Designing a minibinder for a Bacillus RelE family toxin

How does a small protein grip a surface crowded with lysine and arginine? Acidic side chains can pair with them, but water competes for those charges, while nearby nonpolar patches call for a close fit. That is the problem posed by this type II toxin-antitoxin system RelE family toxin from the Bacillus cereus group. All structures and outcomes here are computed predictions, and none comes from an assay.

Target sequence: MNYEQFLNQQLKPHNVKVKFGQNALRDLKDYDKRTREIIITLLLKRGQSGPLIKPEGIGEPLHGNLKGFTKIKYKNLNLRIVYRPLKDGMILMAVIAVGPRDREKVYNLAVKRLTGFQHEMQKQA

Starting binder: MSLPERVLKEFRKKSKEAGAAGDAELWERELDSYLDKFFKGPAVRANVAARMIDMNPFNSEDDDD

In silico complex, binder last:
């Protein structure tokens, strides 16, 4: 299944799109099918609920090197999705990392990916 | 009442019961069971799953990060 195409079809009425960074796509491949379904559902739910950072949306802001990013939590599976909301006519949820919270692993991955991720997203703009 | 609304009403009761029991594994099993039993189409399944996950008593919004 093409997750971006599916999400973008479902989120079109909300004027929201999702784009996975290349490393985030790799993160998804490391999960089983059921966990990938949960990840996609979490992105759909956030896109429907307000993907911008507070107060414009519901996203809690991240700080430091991840300023401008936010996260989605799923505590049952110790799961975090880190994305940057970008608004330019529509809202883009640009996903940089999917991973476990343990020892801040997902946040450390996101920080390491910043330069390449920003380059990827600028090519899309 | 539509099928998704009937299923969501039943799942809400199961979700509250699992929450009261402190049993997150039961909650996950009920989620999988209800989705697999009643929802085959990917669009309806994802949208119903999103509403069920919104009911998750084990996914608090606290600042534990």
């Amino acid at each position: 299944m093409n997750y971006e195409q599916f999400l973008n079809q479902q989120l079109k009425p909300h004027n929201v799109k999702v784009k996975f960074g290349q490393n985030a796509l790799r993160d998804l491949k490391d999960y089983d099918k059921r966990t990938r379904e949960i990840i996609i559902t979490l992105l759909l739910k956030r896109g429907q609920s307000g993907p911008l950072i507070k107060p414009e949306g519901i996203g809690e802001p991240l700080h430091g090197n991840l300023k401008g990013f936010t996260k989605i939590k799923y505590k049952n599976l110790n799961l975090r999705i880190v994305y940057r909301p970008l608004k330019d006519g529509m809202i883009l949820m640009a996903v940089i990392a999917v991973g476990p919270r343990d020892r801040e692993k997902v946040y450390n991955l996101a920080v390491k990916r910043l330069t390449g991720f920003q380059h990827e997203m600028q090519k899309q703009a | 009442m539509s099928l998704p609304e009937r299923v969501l009403k039943e799942f809400r009761k199961k979700s509250k019961e699992a929450g009261a029991a402190g049993d997150a594994e039961l909650w996950e099993r009920e989620l999988d069971s209800y989705l697999d039993k009643f929802f085959k189409g990917p669009a309806v399944r994802a949208n119903v799953a999103a509403r069920m996950i919104d009911m998750n008593p084990f996914n608090s919004e606290d600042d534990d990060d």

The 65-residue binder starts with helix 2 beside the target's Arg34 and Tyr74, and helix 3 running past target Phe6, Thr41 and Lys45. Its acidic tail loop follows the target's Lys71 to Asn76. Each design changes the binder and is compared with the baseline, the best design so far.

1. What does D63W do in the tail? Prediction: It ranks lower. Asp63 only grazes target Lys73, whereas tryptophan lies against target Glu60 and makes a backbone hydrogen bond with Lys73. The binder's Asp65 loses target Tyr107, but these shifts do not clearly explain the drop.

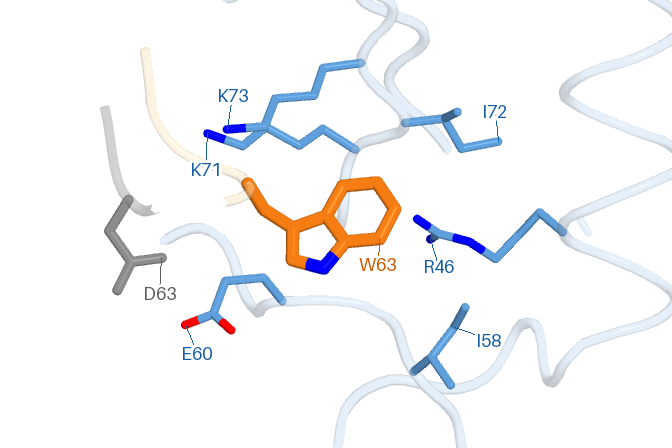
D63W near target Glu60 and Lys73, with the old binder overlaid on the new pose: old side chain gray, new orange, target residues blue. These views use one predicted model apiece and draw its polar contacts as dashes; the text counts only contacts that most of the models share.

2. How does N59K fare, earlier in the tail? Prediction: It ranks far worse. Asn59 hydrogen-bonds to the target backbone at Lys73 and Lys75 and rests on Tyr74. Lysine finds no lasting partner, probably because it is too long for those bonds and brings positive charge among lysines.

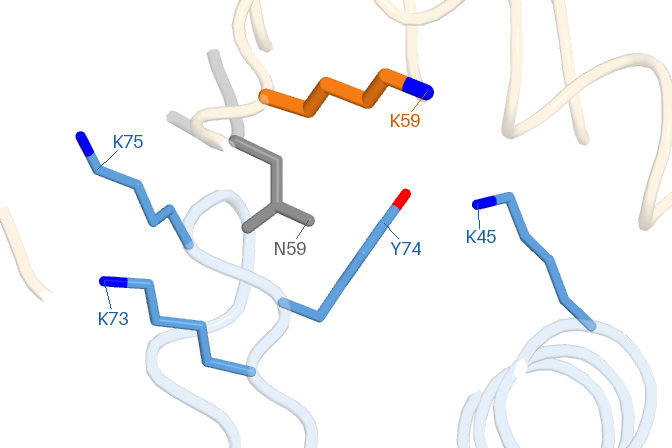
N59K beside target Lys73, Tyr74 and Lys75.

3. What about I53Y in helix 3? Prediction: The change is expected to enhance affinity. Like isoleucine, tyrosine contacts target Thr41 and Tyr74, but it also reaches Ile38 and hydrogen-bonds to Arg34. Its longer reach plausibly covers more of this partly nonpolar patch. This becomes the baseline.

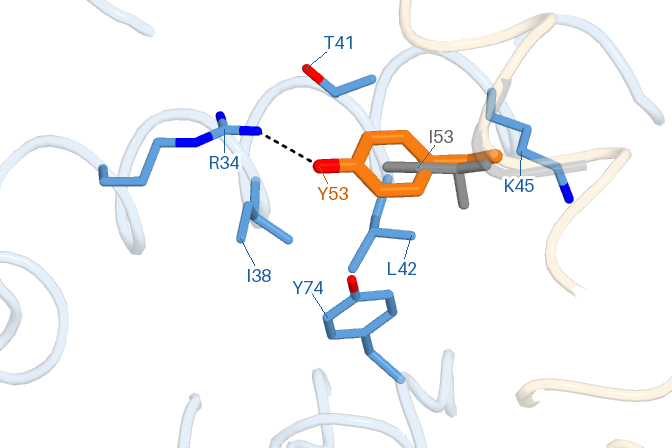
I53Y among target Arg34, Ile38, Thr41 and Tyr74.

4. What happens when D32W in helix 2 joins Y53L? Prediction: The pair ranks higher. Trp32 gives up aspartate's salt bridge to target Arg34 but spreads across Arg34, Glu37 and Ile38, while the binder's Asp36 takes over the bridge. Leu53 trades target Arg34 and Ile38 for Leu42, keeping Thr41 and Tyr74. This comparison cannot divide the credit, and both changes enter the baseline.

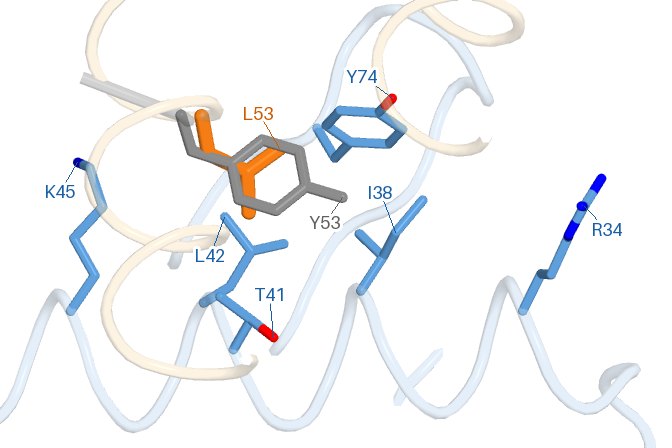
Y53L among target Ile38, Thr41, Leu42 and Tyr74.

5. How does the tail respond to D64W? Prediction: The ranking is about the same. Asp64's salt bridges to target Lys73, Lys75 and Arg80 give way to tryptophan lying against Arg101. Either the exchange is even or those bridges contribute little. The baseline stays.

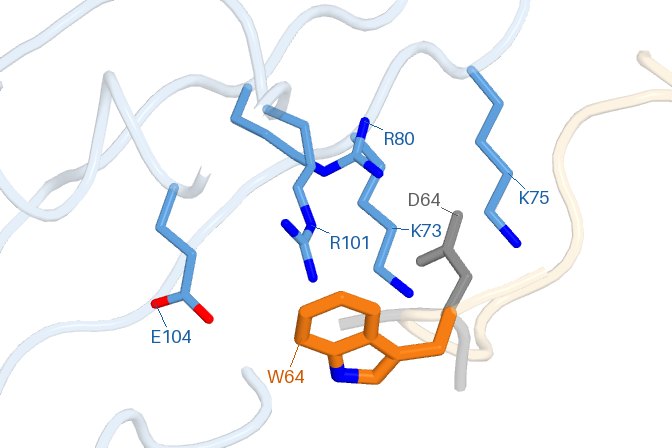
D64W near target Lys73, Lys75, Arg80 and Arg101.

6. Does A50G matter in helix 3? Prediction: It ranks much like the baseline and is not kept. Alanine and glycine both merely brush target Thr41 and Lys45, so the methyl group seems dispensable, even though the binder's Asn47 loses its hydrogen bond to target Gln10.

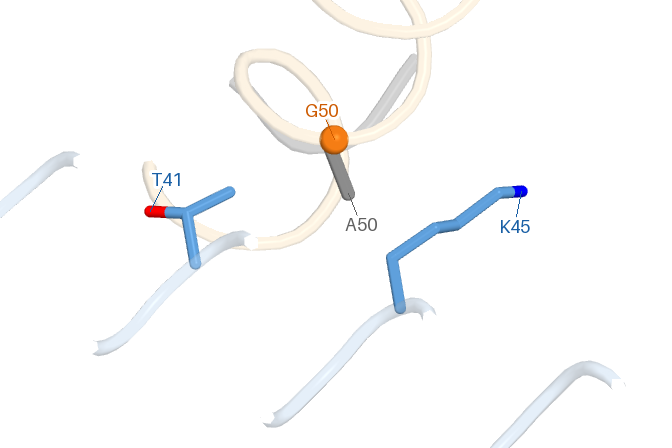
A50G opposite target Thr41 and Lys45.

7. What comes of P42A with A46S, early in helix 3? Prediction: The ranking holds steady. Both positions lean on target Phe6 before and after, suggesting that several small side chains can serve here. Neither change is adopted.

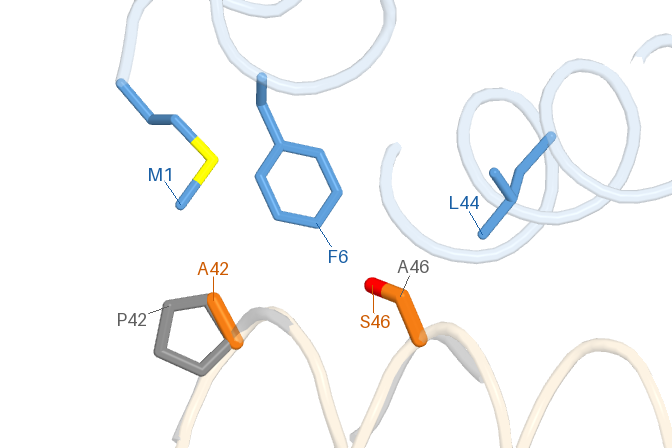
P42A and A46S near target Met1, Phe6 and Leu44.

8. What does D65P do at the tail's tip? Prediction: No clear difference emerges, so the baseline stands. Asp65 forms salt bridges with target Lys71, Arg80 and Arg101 and a hydrogen bond with Tyr107, while proline holds on to nothing. A flexible chain end may gain little from such pairings.

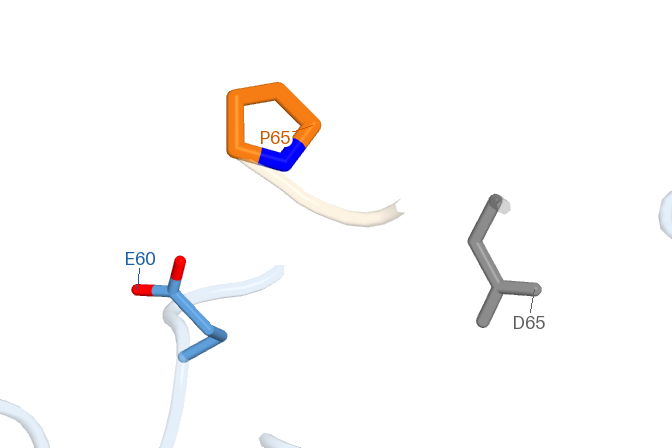
D65P with target Glu60, the old binder overlaid on the new pose.

9. How do E28D in helix 2 and A46M in helix 3 fare together? Prediction: They are expected to reduce affinity. Asp28 keeps glutamate's contact with target Tyr74 and adds hydrogen bonds to Tyr74 and Asn76. Met46 extends from target Phe6 to Thr41. However, the binder's Pro42, Asn47 and Asp54 lose contacts, so helix 3 may sit less well. Neither change can be singled out.

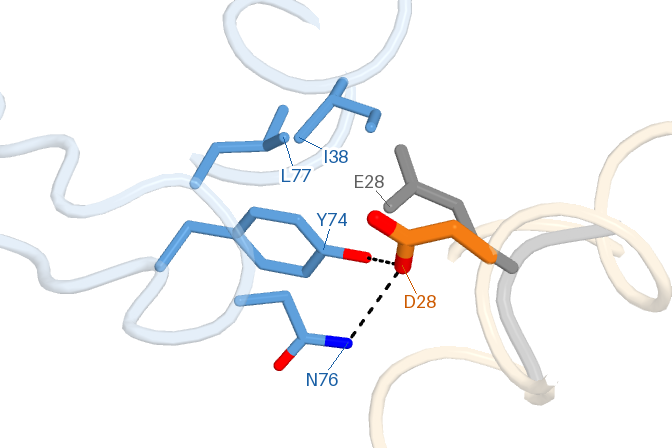
E28D near target Tyr74, Asn76 and Leu77.

10. What if A46S is paired with D62E in the tail? Prediction: The design ranks level with the baseline, which remains. Serine again preserves alanine's contact with target Phe6. Glu62 replaces aspartate's salt bridge to target Lys75 with backbone hydrogen bonds involving Lys73 and Lys75, apparently a fair trade.

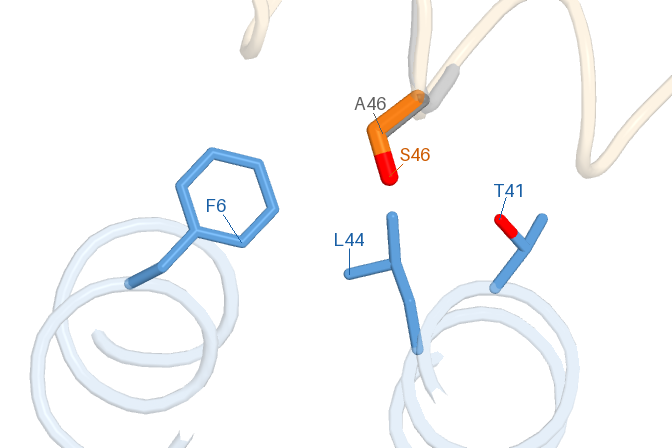
A46S near target Phe6, Thr41 and Leu44.

11. What is the effect of E28L in helix 2? Prediction: The ranking falls much lower. Glu28 rests on target Tyr74, but leucine contacts Leu77 instead. The binder's Asn59 loses its hydrogen bond to target Lys73, and Ser60 its backbone bond with Lys75. A nonpolar group here may disturb how the tail is seated.

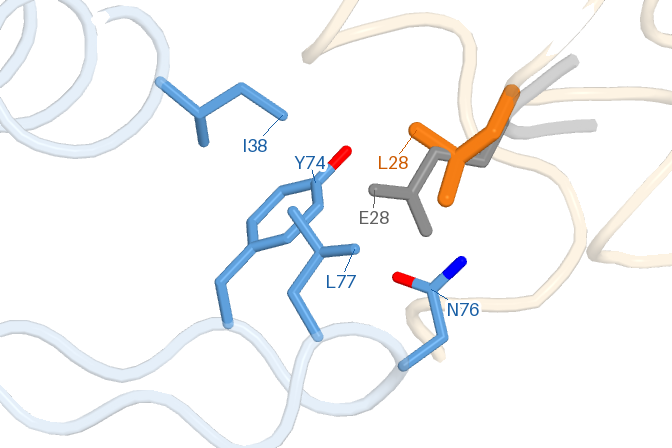
E28L near target Tyr74, Asn76 and Leu77.

12. Does the tail notice D62Q? Prediction: The ranking hardly moves. Glutamine exchanges the salt bridge to target Lys75 for a backbone hydrogen bond, and the binder's Asp64 loses its bridges to Lys73 and Lys75. Charge at position 62 appears optional. The baseline is retained.

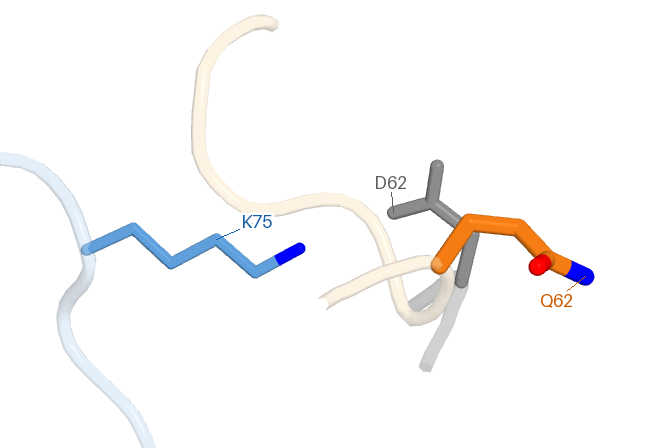
D62Q beside target Lys75.

13. What happens with W32D, which restores the original helix 2 residue? Prediction: It ranks worse. Aspartate touches only target Arg34, leaving tryptophan's contacts with Glu37 and Ile38 unmade. The binder's Trp27 also loses target Tyr74, and Asp36 its bridge to Arg34. This isolates a benefit of Trp32 alongside Leu53, probably from the broad ring covering the target helix.

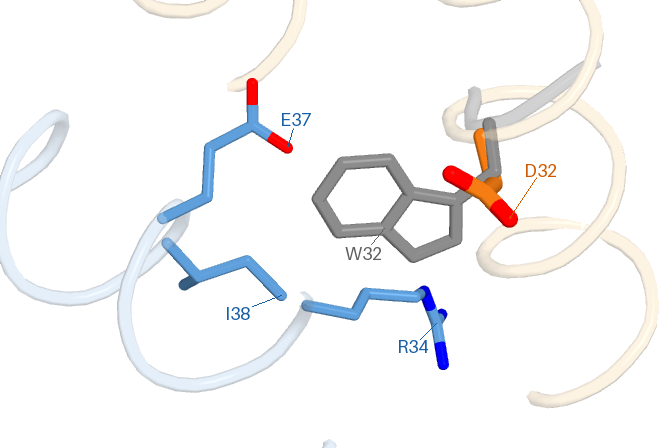
W32D opposite target Arg34, Glu37 and Ile38.

14. How do D36L in helix 2 and R45Y in helix 3 perform? Prediction: A large reduction in affinity is expected. Asp36 pairs with target Arg34, and Arg45 with target Glu37, but neither replacement keeps a steady partner. The binder's Trp32 also loses Glu37 and Ile38. The charge pairs may position the helices, though their separate roles are unresolved.

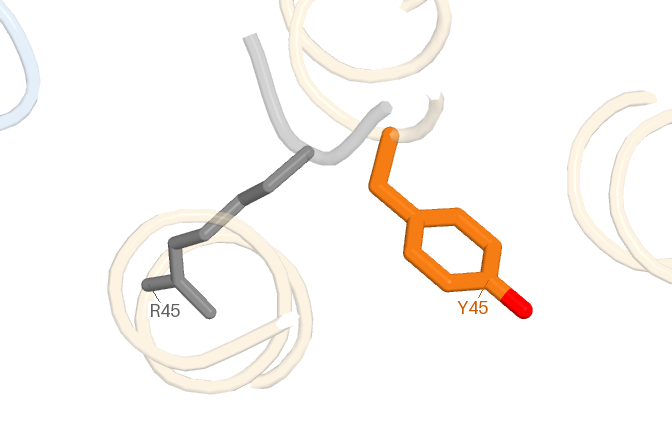
R45Y, with the old binder overlaid on the new pose and no target residue near enough to draw.

15. What about A49D in helix 3 with F58W in the tail? Prediction: This design ranks far lower. In the baseline, Ala49 sits against target Thr41, and Phe58 skims target Lys75 and Asn76. The new complex cannot be modelled reliably, so its contacts offer no explanation.

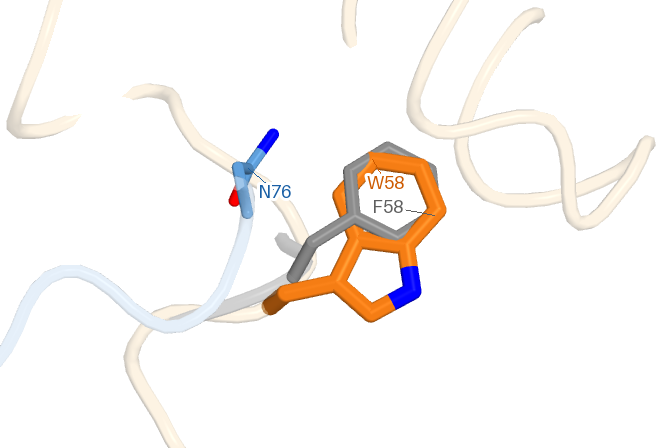
F58W with target Asn76.

16. Does A43L make a difference in helix 3? Prediction: It ranks about even and is not carried forward. Alanine scarcely reaches target Phe6 and Gln10. Leucine settles against Gln10, but the binder's Asn47 loses that partner and Pro42 loses Phe6, perhaps cancelling any gain.

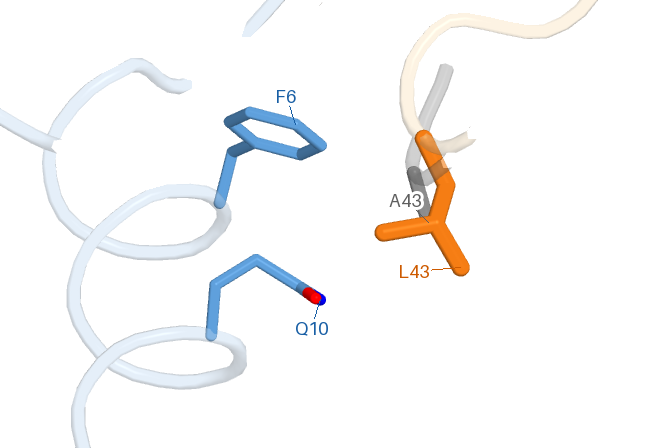
A43L near target Phe6 and Gln10.

17. How does A49D fare alongside D65V at the tail's tip? Prediction: The combination ranks much worse. Asp49 adds a hydrogen bond to alanine's partner, target Thr41, but puts negative charge beside target Glu37. Val65 loses all of aspartate's contacts. Since proline at 65 is tolerated and both A49D designs fall sharply, repulsion at 49 is the likelier cause, although A49D is never tried alone.

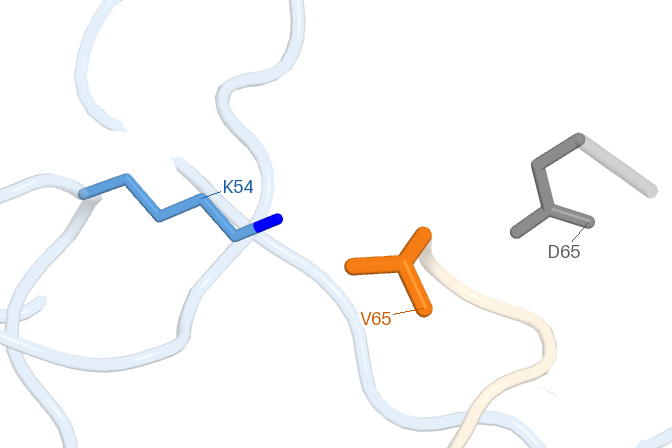
D65V with target Lys54, the old binder overlaid on the new pose.

The best overall is design 4, which differs from the start by D32W and I53L. It ranks far higher than the starting binder, and its interface is modelled with confidence.

Final binder: MSLPERVLKEFRKKSKEAGAAGDAELWERELWSYLDKFFKGPAVRANVAARMLDMNPFNSEDDDD

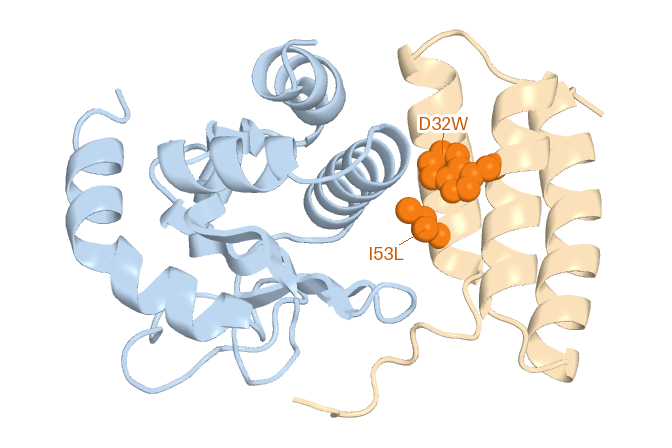
The final complex, with the target pale blue, the binder pale orange and side chains that differ from the start as orange spheres.

What does this target want? The predictions favor nonpolar coverage of its surface from Arg34 to Leu42 and at Tyr74. On the binder, that means a broad aromatic ring at 32 and a sizeable side chain at 53, where tyrosine ranks above isoleucine and leucine works in partnership with Trp32. They also favor keeping Asn59 for its hydrogen bonds to the target backbone, Glu28 against target Tyr74, and Asp36 and Arg45 together as charge partners for target Arg34 and Glu37.

Small side chains suit binder positions 42, 46, 49 and 50. In the tail, the acids at 62, 64 and 65 can each be replaced with little predicted effect, despite their salt bridges. The predictions argue against lysine at 59, leucine at 28, tryptophan at 63, removing the charges at 36 and 45 together and, less certainly, an acid at 49.